# Refining a minibinder against a Nocardioides acyltransferase

The target is an acyltransferase from Nocardioides sp.

Target sequence: MVSMRKSFWVARGILYRAYLGRIGWGSYLGRPTFVLGARSVYLGARVRIFPGARLEVHGGGQIVIADNVSIAQNVHITAMGKLEIGEGTRIAPNVALTDIDHDYSRVAEPGFAAWDRFTRTCIGARCFIGAGAVILPGTTLGQGSIVGANSVVRGEYPPGTVLGGSPARRIKS

Starting binder: DEIKEMLKALKQNPEAWKLYKELAKKFKNGDLDPDEVVDEAEEYAEEHGDEDIAFFVLLPIGFLS

Predicted starting complex, target first:
């Protein structure tokens, strides 16, 4: 019965060819919770997205997911700029990734807008992002980096960095 | 070519062919997004106990556009 459930995910991926900006061969999706800005979502080949994803593109942004990326259940990706996830990266359940930030110095002003800026977030190739991690705006992870479960990550990190904690810091390389 | 063979097979099953025509039309017209199309096929499978028919209906729709 696992194969029949996955068959509907394959069918969804095929239908998504008319819906997304791009979806490469062999990609499939479980039912997402919400997709906003589908024409600005680009999936490479063999991308596997498990149920419950929220994919949101705001403004003139893009979500770009390279080949062979695996995204587990209930992952939330929100972009206002170009948010990139490199080839072969694995994202565990309940991860949030965003490039959208707020000017909190204005939070008390009438009409404060939550979606008023972004700072590029880029995940390199062959990274692993542990369950429940939050990848904050302005984060760059070099290829082969590992993020521990429930970590809160901001900043630019070279390839092969191992991070953990809230706030996250390098714990081994 | 493979799409033509799938459609030929679907026409041999009146219920599957009817479902295919309905969903294909709604999808092409933009009345349903892909998730809504899959939801309707899954609902049909539950009501009729036939997940195989629902899957065979969905696959060709994705190659129409």
């Amino acid at each position: 019965m696992v194969s029949m459930r996955k068959s509907f995910w394959v069918a969804r991926g095929i239908l998504y060819r008319a819906y997304l900006g791009r979806i490469g061969w062999g990609s499939y999706l479980g039912r997402p919770t919400f997709v906003l800005g589908a024409r600005s979502v680009y999936l490479g080949a063999r991308v596997r997205i498990f149920p419950g994803a929220r994919l949101e593109v705001h403004g003139g942004g893009q979500i770009v997911i390279a080949d062979n990326v695996s995204i587990a259940q209930n992952v939330h990706i929100t972009a206002m700029g170009k948010l990139e996830i490199g080839e072969g990266t694995r994202i565990a359940p309940n991860v949030a990734l965003t490039d959208i930030d707020h000017d909190y110095s204005r939070v008390a002003e009438p009409g404060f807008a939550a979606w008023d800026r972004f700072t590029r977030t880029c995940i390199g190739a062959r990274c692993f992002i542990g369950a429940g991690a939050v990848i904050l705006p302005g984060t760059t992870l070099g290829q082969g980096s590992i993020v521990g479960a429930n970590s809160v990550v901001r900043g630019e990190y070279p390839p092969g960095t191992v991070l953990g904690g809230s706030p996250a810091r390098r714990i081994k390389s | 070519d493979e799409i033509k063979e799938m459609l030929k097979a679907l026409k041999q099953n009146p219920e599957a062919w009817k479902l295919y025509k309905e969903l294909a039309k709604k999808f092409k017209n933009g009345d349903l997004d892909p998730d809504e199309v899959v939801d309707e096929a899954e609902e049909y499978a539950e009501e009729h106990g036939d997940e195989d028919i629902a899957f065979f209906v969905l696959l060709p729709i994705g190659f129409l556009s």

Every structure and binding outcome here comes from computation, and none has been measured.

## Design 1: S65A

S65A is predicted to leave affinity about as it is. The binder's last residue only grazes target A18, whether as serine or alanine, so its hydroxyl seems to contribute little. The starting design remains the incumbent, the best so far.

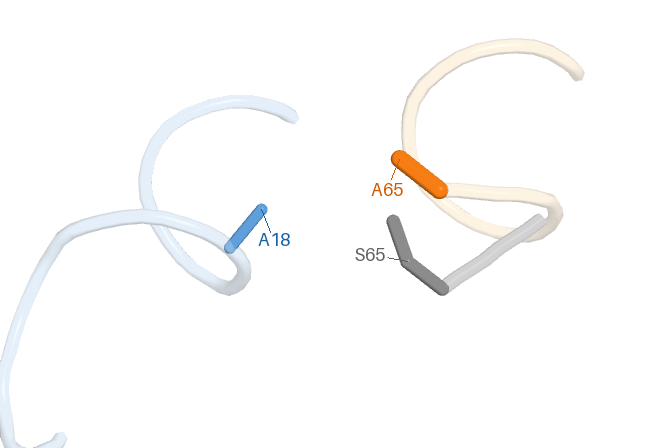
S65A beside target A18, with the old side chain in gray, the new one in orange and the target in blue. In every panel, a dashed line is a polar contact in that particular model; the text counts only contacts that most of the models share.

## Design 2: A54P

The predicted effect of A54P is strongly unfavorable for binding. A54, in binder helix 4, rests against target F8, and with proline there the model finds no reliable placement for the binder. Proline lacks the backbone NH needed for helical hydrogen bonding, so it probably distorts this helix.

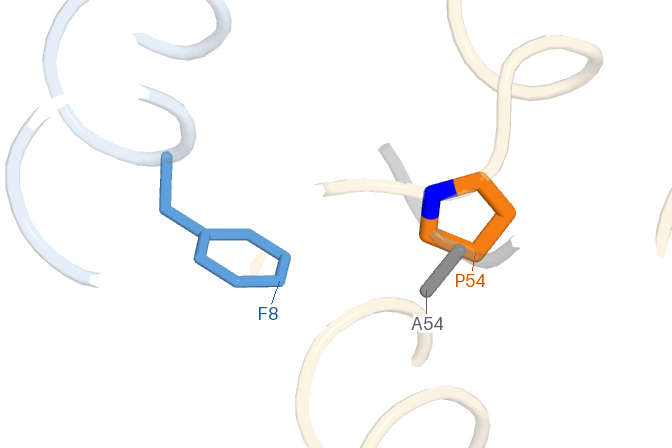
A54P near target F8.

## Design 3: D35N+F55H+I61E

D35N+F55H+I61E in the binder is expected to leave affinity roughly intact. In helix 3, D35 forms a salt bridge with target R12 and a hydrogen bond to target Y16. N35 hydrogen-bonds to both, suggesting that a neutral polar group can do similar work. In helix 4, H55 keeps the contact with target S7 and trades target A11 for F8, while E61 gives up isoleucine's contact with target L15.

Nearby contacts shift too: binder F63 moves from target I14 to L15, for example. Gains and losses may cancel, so no single substitution is shown to be harmless. None is kept.

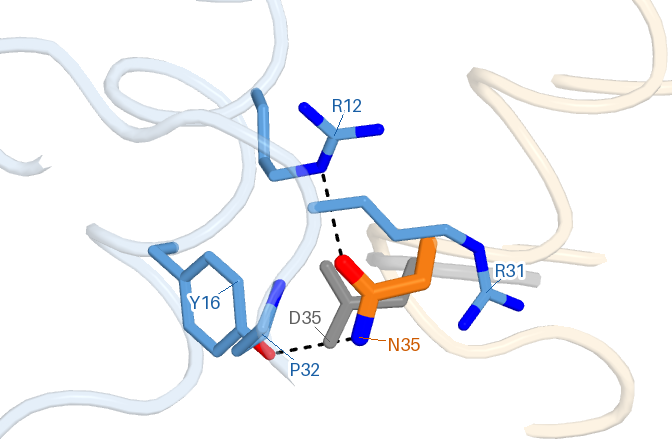
D35N among target R12, Y16, R31 and P32.

## Design 4: G62V

Variant G62V shows a large loss in predicted affinity. G62, in binder helix 4, skims target I14, L15 and R17. Valine presses against I14 and L15, but binder L59 and F63 both lose target I14. A side chain here may wedge the surfaces apart, costing more than its own contacts supply.

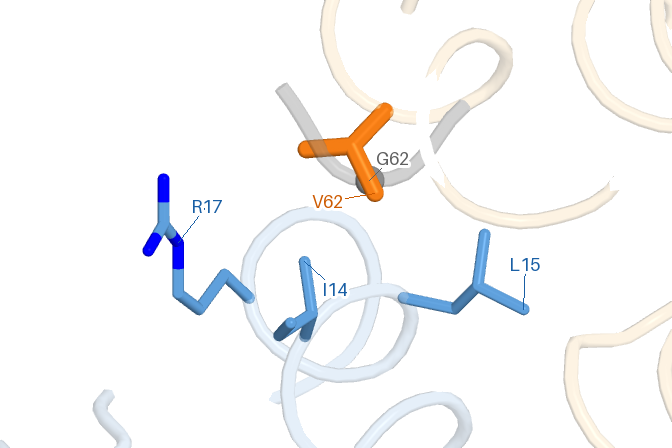
G62V facing target I14, L15 and R17.

## Design 5: F27D

The F27D variant's engagement with the target is predicted to fade sharply. F27 reaches from binder helix 2 to target L15 and A18, whereas the aspartate variant has no dependable bound arrangement. A short, charged side chain is probably a poor replacement for a ring covering this hydrophobic patch.

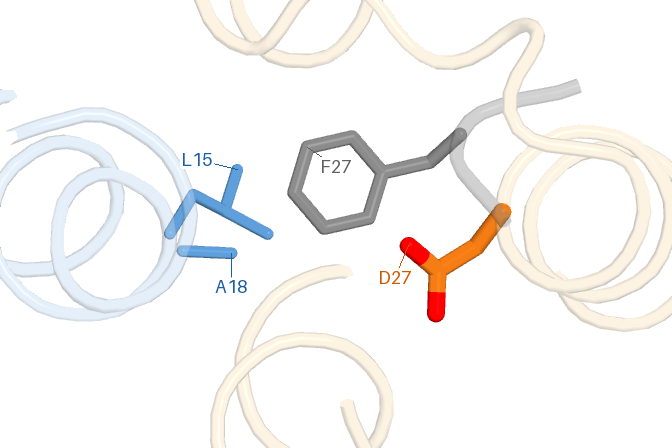
F27D beside target L15 and A18.

## Design 6: P34I+V38W+E51V

The P34I+V38W+E51V variant is modelled to engage the target far less strongly than the incumbent. In binder helix 3, P34 nestles against target L15, Y16 and Y19, and V38 meets target R12. E51, in helix 4, touches target M4. The variant cannot be placed with confidence. Tryptophan's bulk or the loss of proline's compact fit could be responsible, but their effects cannot be separated.

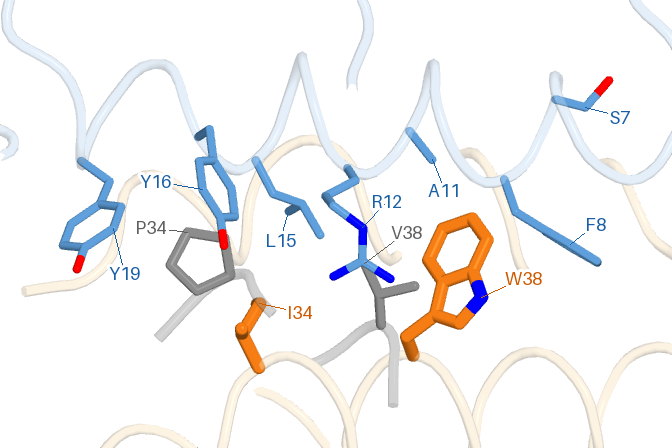
V38W and P34I with target residues including F8, R12, L15, Y16 and Y19.

## Design 7: V37T

V37T improves predicted affinity. Threonine resembles valine in shape and preserves the contact from binder helix 3 to target L15. Elsewhere, binder F27 gains target Y19 and binder V38 gains target F8, while binder L59 loses target I14. The binder may settle a little differently, though the contacts reveal no role for the new hydroxyl. This design becomes the incumbent.

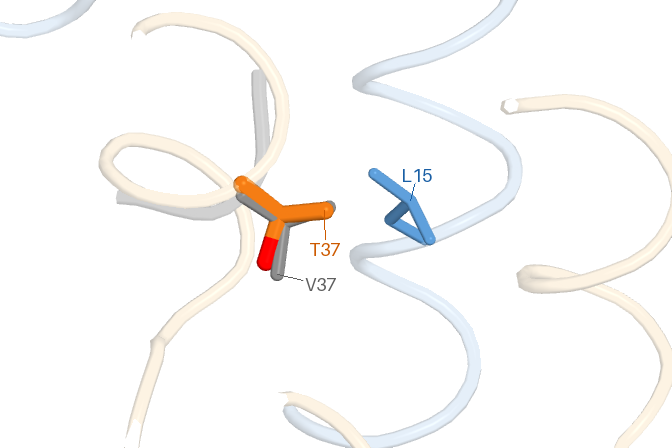
V37T against target L15.

## Design 8: T37L+D39A+E42L

The computed effect of T37L+D39A+E42L is unfavorable for binding. All three lie in binder helix 3. L37 and L42 retain their predecessors' contacts with target L15 and F8, respectively, but alanine cannot make D39's salt bridge to target R31. That loss is a plausible cause, although the leucines may contribute.

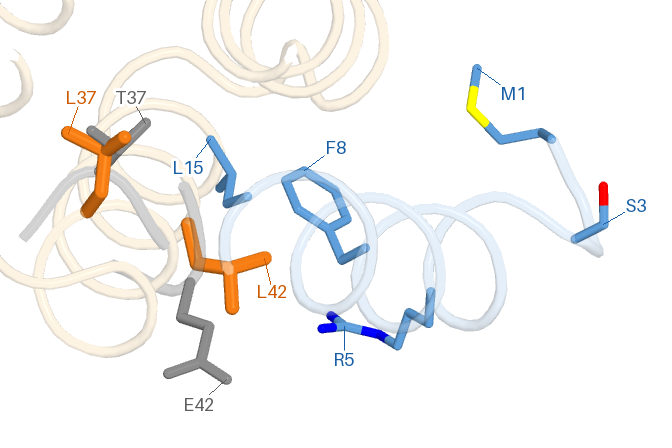
E42L and T37L with target residues including F8 and L15.

## Design 9: D39W

D39W in the binder is expected to lower affinity. Tryptophan lies against target R31, where aspartate forms a salt bridge. With no other substitution involved, this suggests that pairing the arginine's charge is worth more than covering it with a ring, which also fits design 8.

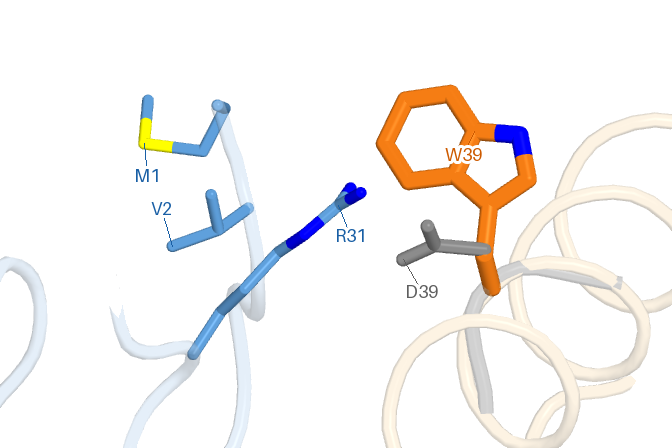
D39W near target M1, V2 and R31.

## Design 10: F27N+V38F+E51Q

Variant F27N+V38F+E51Q shows a steep loss in computed affinity. In the incumbent, F27 covers target L15, A18 and Y19, V38 meets target F8 and R12, and E51 only brushes target F8. No trustworthy complex emerges for the variant. Losing the ring at 27 echoes design 5, and enlarging 38 echoes design 6, so either could be at work.

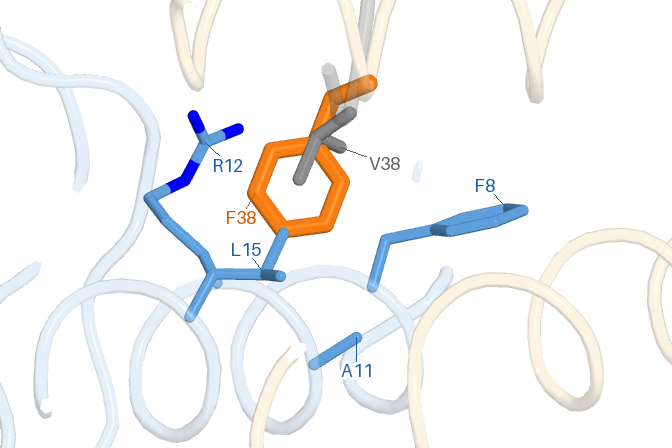
V38F, with the variant laid onto the earlier design's pose, near target F8, A11, R12 and L15.

## Design 11: F63M

The F63M variant's engagement with the target is predicted to intensify. F63, late in binder helix 4, leans on target I14 and R17, while methionine only grazes I14. Reduced contact does not explain the gain, though a flexible chain may be easier to accommodate than a rigid ring. F63M joins V37T in the incumbent.

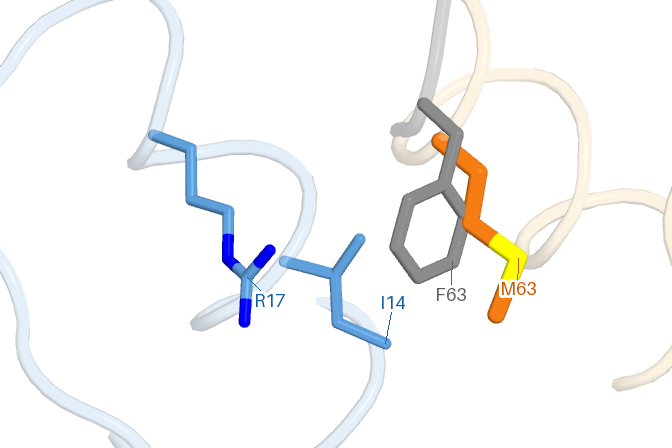
F63M beside target I14 and R17.

## Design 12: G62P

The G62P variant is modelled to bind much less strongly than the incumbent. Proline sits against target I14, which glycine only skims. Meanwhile, binder F27 loses target L15 and Y19, and binder D33 also loses Y19. As with valine, added bulk seems to disturb the wider fit, and proline may also bend helix 4.

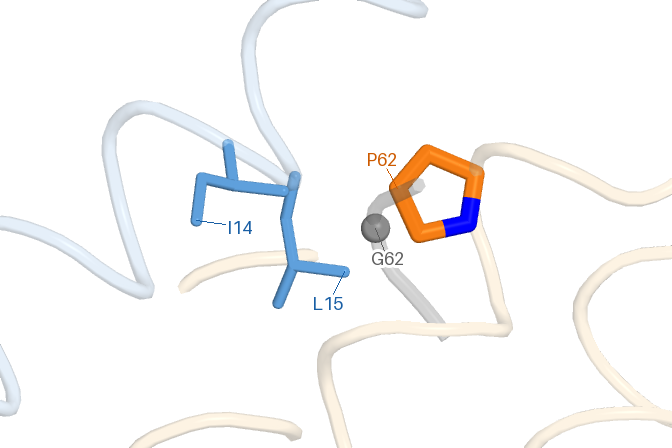
G62P facing target I14 and L15.

## Design 13: F27V+E51K+D52E

F27V+E51K+D52E greatly weakens predicted affinity. In binder helix 4, position 51 still contacts target M4 and position 52 still just brushes it. V27, however, loses the ring's contacts with target L15, A18 and Y19. This suggests that position 27 needs reach as well as hydrophobicity, although the other substitutions, including a charge reversal, may matter.

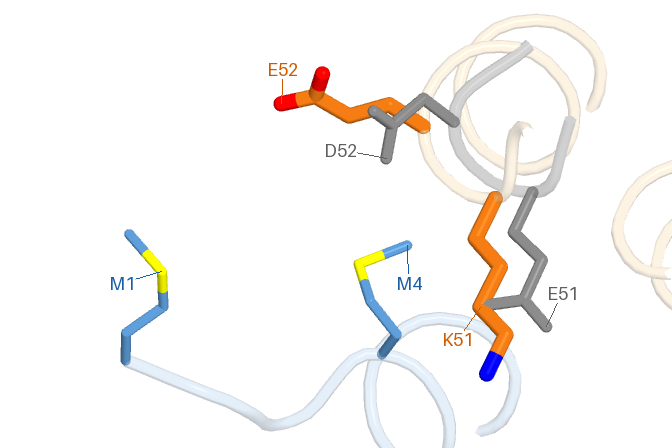
E51K and D52E near target M1 and M4.

## Design 14: H48N

The predicted effect of H48N is about neutral for binding. Neither side chain at this site in binder helix 3 makes lasting contact with the target, which probably explains the result. The incumbent stays.

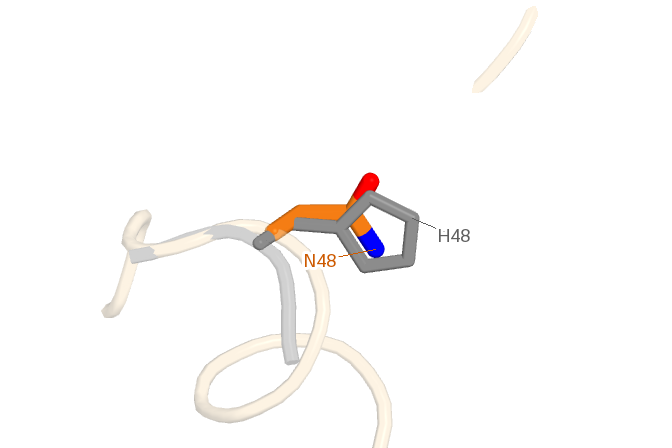
H48N, with no target residue close enough to draw.

## Design 15: K25R

K25R in the binder is expected to leave affinity essentially unchanged. It conserves a positive charge in helix 2, where neither residue consistently touches the target. It is not carried forward.

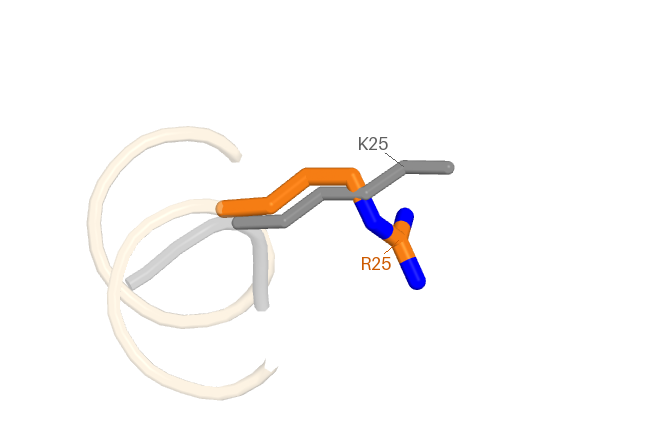
K25R, with no target residue near enough to show.

## Design 16: D52M+V57I+P60T

Variant D52M+V57I+P60T shows a gain in predicted affinity. All three lie in binder helix 4. Before and after, position 52 grazes target M4, while 57 and 60 make no persistent target contact. Binder F55 gains target M4, and binder V38 loses target F8. The benefit may be indirect, perhaps from removing a proline within the helix, but no substitution can be credited alone. All three are kept.

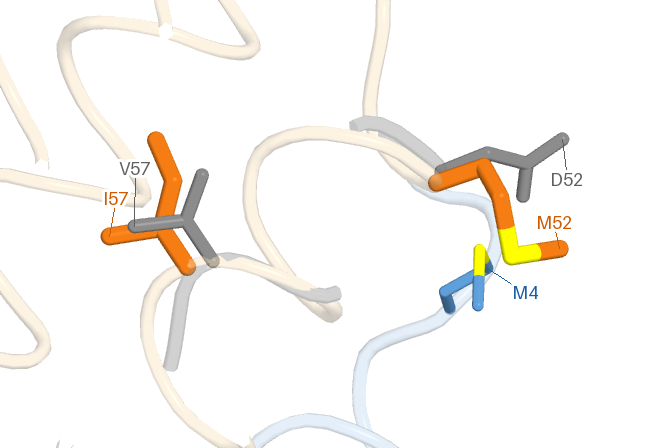
D52M and V57I, shown with target M4.

## What this target wants from a binder

The best design carries V37T+D52M+V57I+P60T+F63M. It has a confidently modelled interface and is predicted to bind far better than the starting design.

Final binder: DEIKEMLKALKQNPEAWKLYKELAKKFKNGDLDPDETVDEAEEYAEEHGDEMIAFFILLTIGMLS

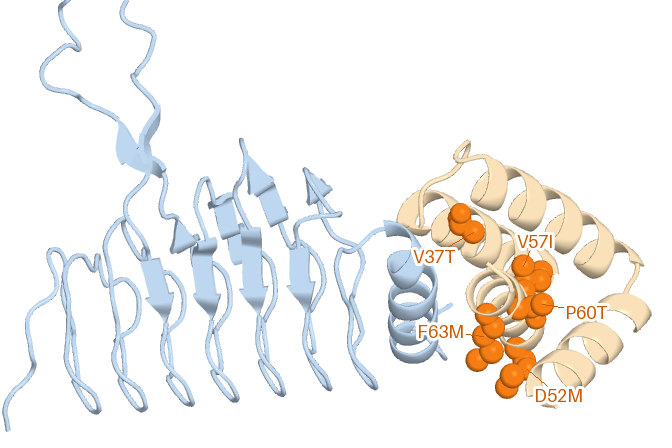
The final complex, with the target in pale blue, the binder in pale orange and the side chains that differ from the start as orange spheres.

The predictions favor close, largely hydrophobic coverage of the target's helical surface from F8 to Y19. On the binder, that means a large aromatic residue at 27 over target L15, A18 and Y19, with compact P34 and T37 also meeting L15. Binder A54, F55, L58 and L59 together cover target F8 and A11, although of these only A54 is varied alone.

The target's arginines call for polar partners. The predictions favor aspartate at binder 39 for target R31, and appear to accept either aspartate or asparagine at binder 35 for target R12 and Y16. Near target I14, they prefer glycine at binder 62 and methionine over phenylalanine at 63.

They argue against proline at binder 54 or 62, added bulk at 62, and shorter or polar residues at 27. Large aromatics at 38 are also suspect, though seen only in combinations. Above all, they favor preserving the fit of the whole interface over adding contact at any one residue.